The target was the phosphocarrier protein HPr from Corynebacterium.

Target sequence: MATQHVHVGSKVGIHARPASVIAERASRFQEEILIELIDSPEPDNEPADASSTLMLMALGAGYGDEVTITSTNAVAVEQIAQLIAQDLSD

Starting nanobody, numbered sequentially along the chain: ELQLVESGGGLVQAGGSLTVSCAASGRTISGLPMGWSRQAPGKERELVAVISSSGRTVYADTVKGRFTISRDNAKNTLYLQMNSLKPEDTAMYYCAAEIPEIPPKLYWGQGTQVTVSG

This is the structural model for those sequences.
Amino acid sequence: MATQHVHVGSKVGIHARPASVIAERASRFQEEILIELIDSPEPDNEPADASSTLMLMALGAGYGDEVTITSTNAVAVEQIAQLIAQDLSD
Amino acid sequence: ELQLVESGGGLVQAGGSLTVSCAASGRTISGLPMGWSRQAPGKERELVAVISSSGRTVYADTVKGRFTISRDNAKNTLYLQMNSLKPEDTAMYYCAAEIPEIPPKLYWGQGTQVTVSG
């Protein structure tokens, strides 16, 4: 199980367009990739499936927020972390 | 092909309650991530509530404690129960469902108008 922490680089946060870019990349891996907002104020917050645009948008992750990426595929963790750190707003 | 049709919108007084529905056809909604978004005039579309494939629910801070998303798989219908409505809840409410394809495909309904007066 590989894990990485990263700060959201998209100025608008993980909204529709950044979420769709992330979900497209995540869907190319066979392994499940989970993303969780660090220090969420919600006690029932569950990890989001990175291949789901809706669940990524629901994270409520804004610019600069820290998230955790977890998967059995370390390459997937690295690639998704890089996308999350980029500004995908454009 | 999946089709989503919202209904149940209308005019309601502040403090009131309303339930909007999203009837799905063409495919069962069991196990699909689904949700509700809204768009007020002059504003961007805002995600309001989501229900995951496993049934976990997530709400926007602006509606937390007032709105409840639910799904009835037997009726192939998604619901949004809205309580303690405020004028700022006035918007067109859209149902969404996500098909786990490569790339994932997000389907939207045509919307139902909710107007909160007072």

All structures and binding changes described here were predicted by computation, and none was observed experimentally.

The first design changed the binder's Glu98 to Tyr in CDR3. Relative to the starting sequence, this made a far poorer predicted binder. Glu98 had hydrogen-bonded to target Ser52 and Thr53 and to the backbone of Thr53 and Leu54. A carboxylate suits the exposed backbone amides at the start of a helix, and tyrosine probably could not replace it. No reliable binding geometry emerged, and the starting nanobody remained the parent sequence.

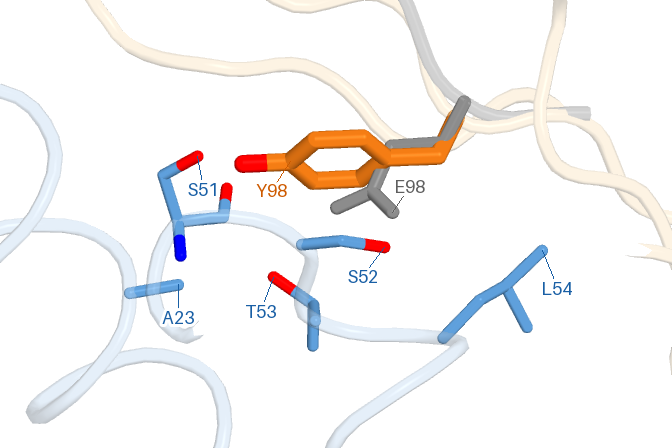
Glu98 to Tyr is overlaid on the parent pose near target Ser52, Thr53 and Leu54, with the old side chain gray, the new one orange and target residues blue. In every panel, a dashed line is a polar contact in that particular model; some don't hold up in repeat predictions, and the text doesn't count them.

The variant with Val50 to Asn in CDR2 had lower predicted affinity than the parent sequence. Valine had rested against target Met55 and Ala58, a nonpolar patch that presumably offered an amide little compensation for lost water. The variant could not be placed with confidence.

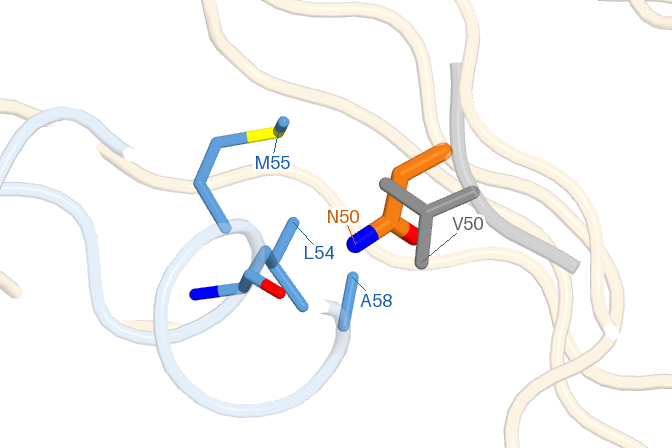
Val50 to Asn is shown with target Leu54, Met55 and Ala58.

Following Arg56 to Ser in CDR2 and Leu106 to Phe in CDR3, the modelled complex was less stable. Arginine's salt bridge to target Glu46 gave way to a glancing contact, and binder Val50 lost contact with target Met55. Phenylalanine, like leucine, lay against target Leu54. The cost could not be assigned to either substitution alone.

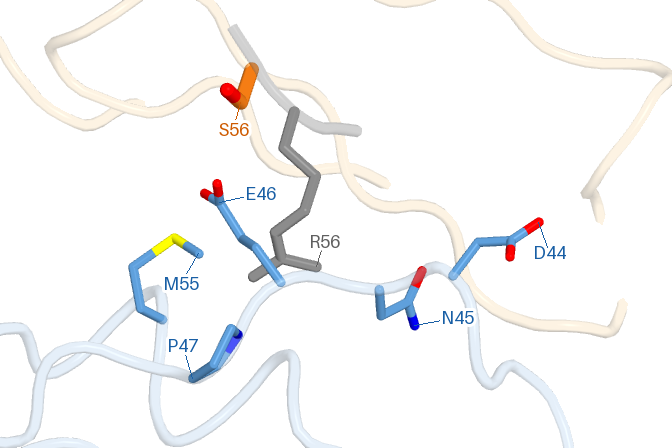
Arg56 to Ser is shown with target Asp44, Asn45 and Glu46.

Val50 to Trp, together with Glu101 to His in CDR3, greatly weakened predicted binding. Binder Glu101 had only grazed target Ser27, whereas Val50 had sat against target Met55 and Ala58. Crowding by the large indole was plausible, but there was no dependable structure in which to check it.

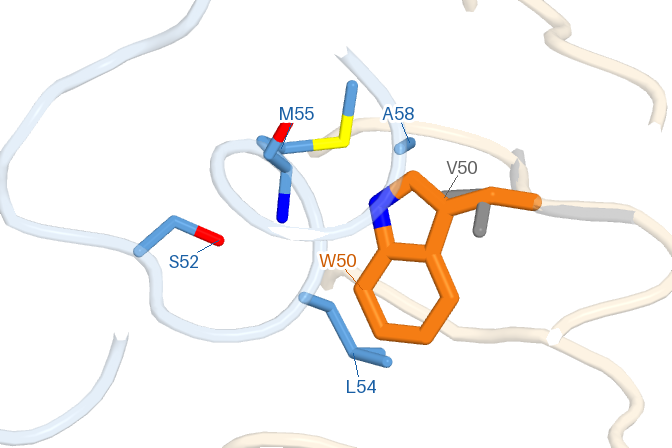
Val50 to Trp is overlaid on the parent pose near target Leu54, Met55 and Ala58.

Relative to the parent sequence, Glu98 to Gln made a much poorer predicted binder, with no well-defined pose. Glutamine nearly preserves glutamate's shape but loses its charge, suggesting that the hydrogen bonds to target Ser52, Thr53 and Leu54 depended on the carboxylate itself.

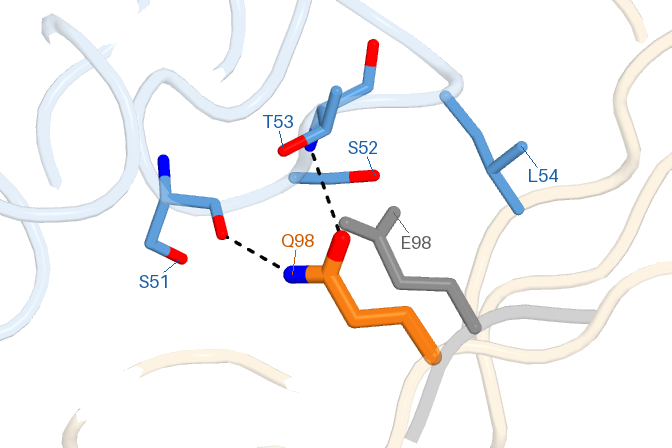
Glu98 to Gln is shown with target Ser52, Thr53 and Leu54.

The design combining Arg56 to Lys with Ile102 to Leu in CDR3 had similar computed affinity to the parent sequence, which was retained. Leucine preserved the contact with target Ser27. Lysine still touched target Glu46 but formed no salt bridge, hinting that the bridge was dispensable.

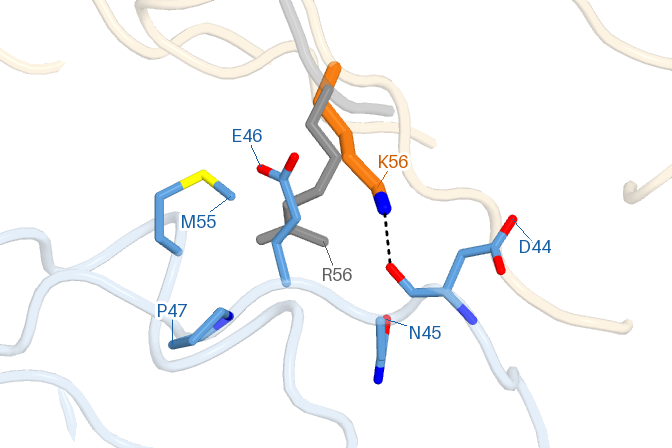
Arg56 to Lys is shown with target Asp44, Asn45 and Glu46.

Following Val50 to Asp and Arg56 to Leu, the complex was predicted to be far less stable, and its geometry was uncertain. The pair put a charge where valine had met target Met55 and Ala58, and a hydrocarbon where arginine had paired with target Glu46. Either mismatch could have contributed.

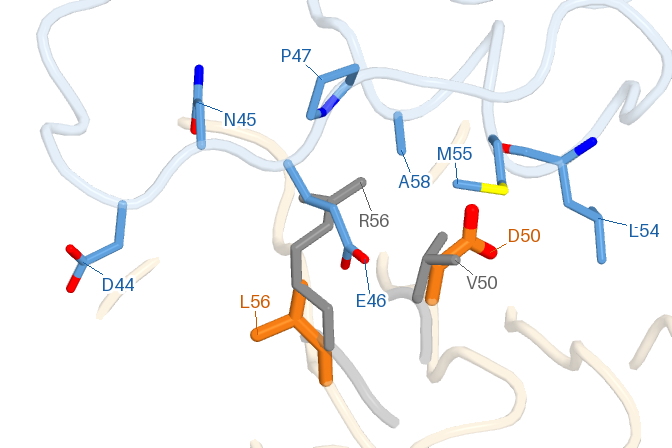
Val50 to Asp and Arg56 to Leu are shown with target Glu46, Met55 and Ala58.

Glu98 to Ile sharply weakened predicted binding and left no trustworthy pose. Although glutamate had touched the nonpolar target Leu54, a hydrophobic side chain could supply none of its hydrogen bonds, which probably mattered more.

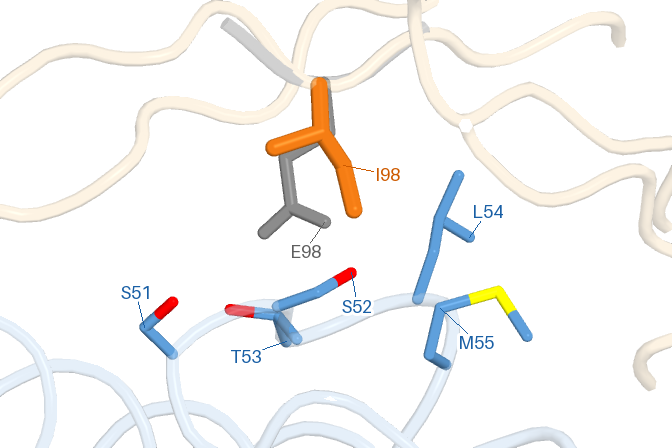
Glu98 to Ile is overlaid on the parent pose near target Ser52, Thr53 and Leu54.

Compared with the parent sequence, Val50 to Arg with Glu98 to Met gave a far poorer predicted binder that could not be reliably positioned. Methionine lacked the carboxylate that had engaged target Ser52 and Thr53, while arginine brought bulk and charge to the position facing target Met55 and Ala58. Both changes may have hurt.

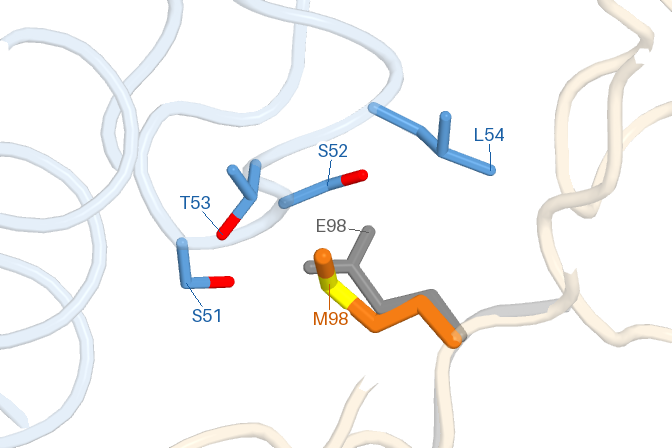
Glu98 to Met is overlaid on the parent pose near target Ser52, Thr53 and Leu54.

For Val58 to Tyr in CDR2, predicted affinity was about that of the parent sequence, and the substitution was not kept. Both side chains lay against target Ala58, although binder Val50 lost its contact with target Met55. The ring appeared to be accommodated without net benefit.

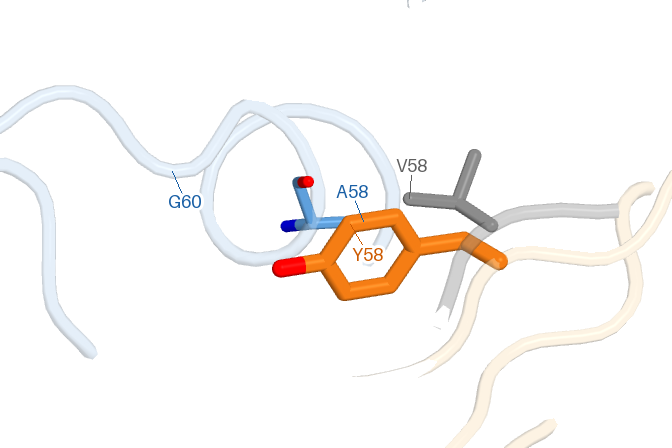
Val58 to Tyr is shown with target Ala58 and Gly60.

Following Ile102 to Val, the modelled complex was more stable. Isoleucine had contacted target Ser27, whereas valine met both Ser27 and Arg28. The smaller branched side chain may have let CDR3 settle closer to this helix. This design became the parent sequence.

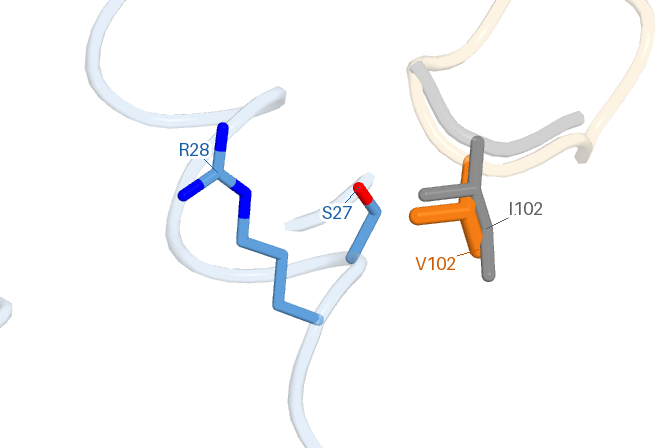
Ile102 to Val is shown with target Ser27 and Arg28.

Pro104 to Ser in CDR3 weakened predicted binding. Proline had rested on target Ala23, but serine only brushed target Ser20 and Thr53. Binder Glu98 lost a hydrogen bond to Thr53, binder Val102 left target Ser27, and binder Val50 shifted from target Ala58 to Leu54. The rigid ring had probably helped hold the loop in register.

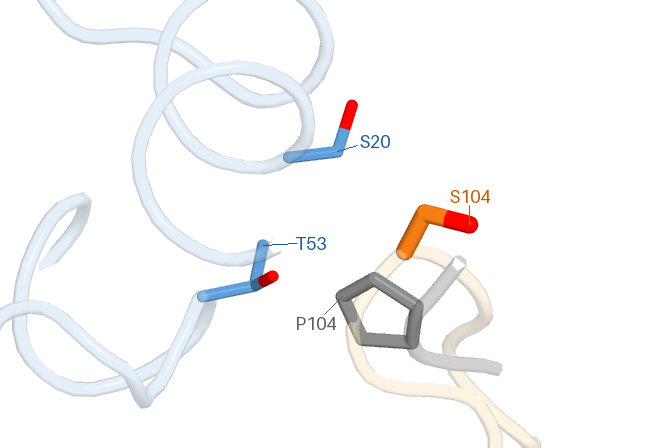
Pro104 to Ser is shown near target Ser20 and Thr53, with the parent overlaid on the new pose.

Relative to the parent sequence, Pro33 to Val and Met34 to Ala in CDR1 made a better predicted binder. Proline had scarcely reached target Ser52 and Leu54, whereas valine packed against Leu54 and Met55. Binder residue 34 only skimmed Leu54 before and after. Added nonpolar packing may have outweighed two losses, binder Val50's contact with Met55 and binder Glu98's bond to the Leu54 backbone, though neither substitution was tested alone. Both were carried forward.

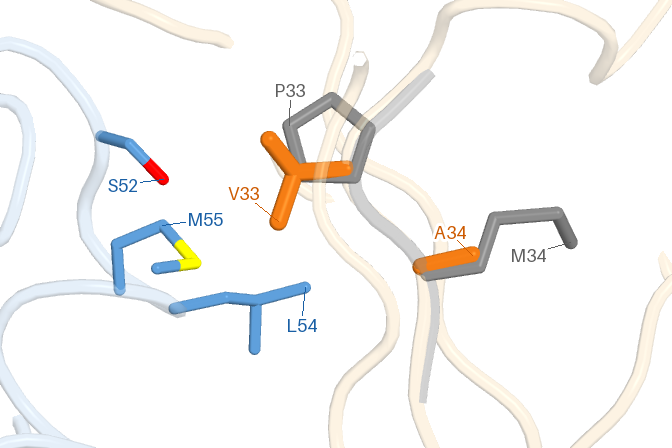
Pro33 to Val and Met34 to Ala are shown with target Ser52, Leu54 and Met55.

The Leu106 to Lys design had far lower predicted affinity than the parent sequence. Leucine had covered target Leu54, while lysine made only marginal contact with target Thr53. Binder Leu47, Val50 and Glu98 gained contacts with Leu54, but these apparently could not compensate for placing a charge beside the hydrophobic patch.

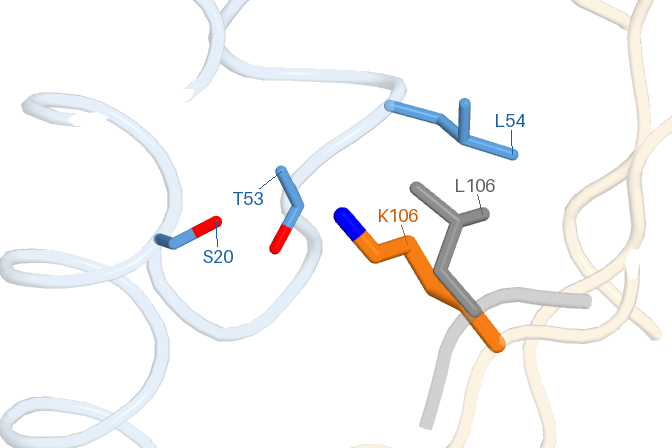
Leu106 to Lys is shown with target Ser20, Thr53 and Leu54.

Following Pro103 to His in CDR3, the computed complex was less stable. Proline had lain against target Glu24, whereas histidine met target Ser51 and Ser52. Binder Glu98 regained packing and a backbone bond with target Leu54 but lost a bond to Thr53, and binder Val102 left target Ser27 and Arg28. The loop seemed to have shifted away from that helix.

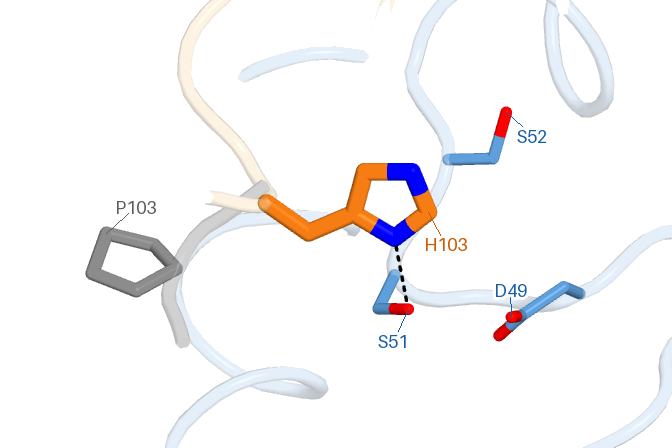
Pro103 to His is shown near target Asp49, Ser51 and Ser52, with the parent overlaid on the new pose.

Arg56 to Ser, this time alone, strengthened predicted binding and was adopted. Serine stayed against target Glu46, replacing the salt bridge with a hydrogen bond, and binder Glu98 recovered its bond to the target Leu54 backbone. A short donor may have been less costly to immobilize than arginine. The earlier design containing Ser56 had carried Phe106 and lacked the substitutions accepted since, so either difference could explain the contrast.

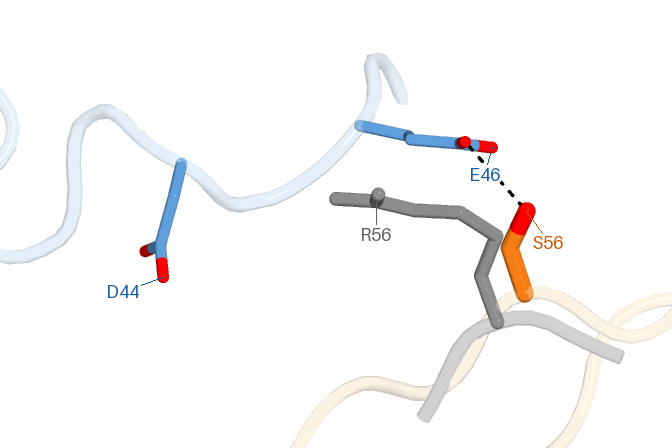
Arg56 to Ser is shown with target Asp44 and Glu46.

Relative to the parent sequence, Glu98 to His with Val102 to Gln made a far poorer predicted binder, with no credible pose. The pair removed both the carboxylate bonded to target Ser52, Thr53 and Leu54 and the compact group against target Ser27 and Arg28. Earlier designs suggested that the first loss could have sufficed.

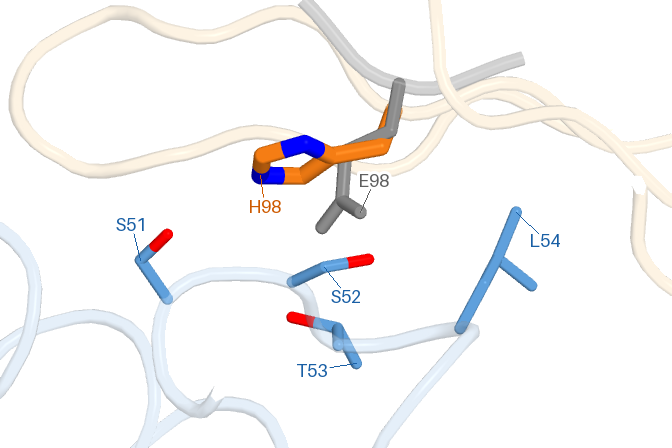
Glu98 to His is shown with target Ser52, Thr53 and Leu54.

With Val102 to Asn, predicted affinity was much lower than that of the parent sequence. Packing against target Ser27 and Arg28 was exchanged for a hydrogen bond to Ser27. Binder Ser52 also gained a bond to target Glu46, and binder Pro104 reached Ser27. Removing water from the amide may have been costly, but the contacts did not explain so large a drop.

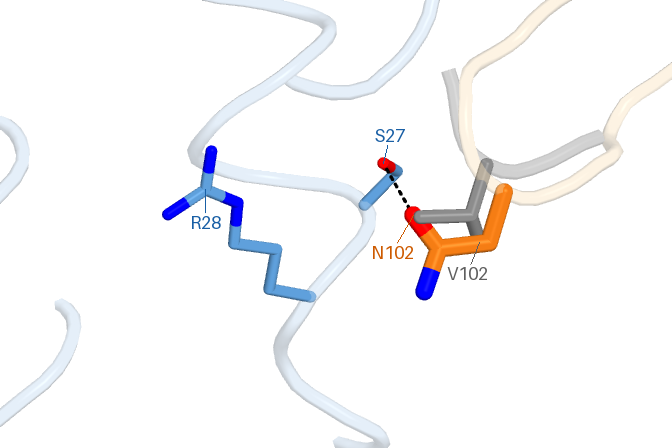
Val102 to Asn is shown with target Ser27 and Arg28.

The best design overall combined Pro33 to Val, Met34 to Ala, Arg56 to Ser and Ile102 to Val. It was predicted to bind far better than the starting nanobody, through a confidently modelled interface.

Final sequence: ELQLVESGGGLVQAGGSLTVSCAASGRTISGLVAGWSRQAPGKERELVAVISSSGSTVYADTVKGRFTISRDNAKNTLYLQMNSLKPEDTAMYYCAAEIPEVPPKLYWGQGTQVTVSG

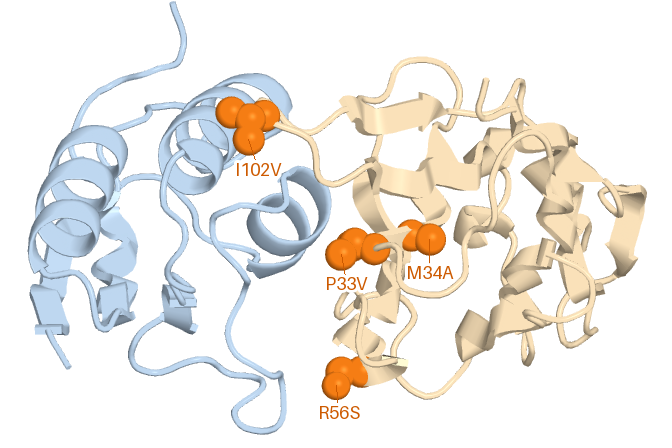
The final complex is shown with the target pale blue, the binder pale orange and the substituted side chains as orange spheres.

The predictions favored, above all, a binder with Glu98 hydrogen-bonded to target Ser52, Thr53 and Leu54, since every design that replaced it fared far worse. They also favored nonpolar cover for target Leu54, Met55, Met57 and Ala58, supplied by binder Val33, Leu47, Val50, Val58, Ala96 and Leu106. Binder position 58 tolerated an aromatic ring, but designs with polar, charged or bulky residues at 50, or lysine at 106, lost predicted affinity.

Along the target helix bearing Ala23, Glu24, Ser27 and Arg28, the predictions preferred a compact valine at binder position 102 followed by both prolines, and disfavored polar replacements there. Opposite target Glu46, a small hydrogen-bonding serine at binder position 56 served better than arginine in the final background. New hydrogen bonds were not favored when they came at the expense of close nonpolar packing.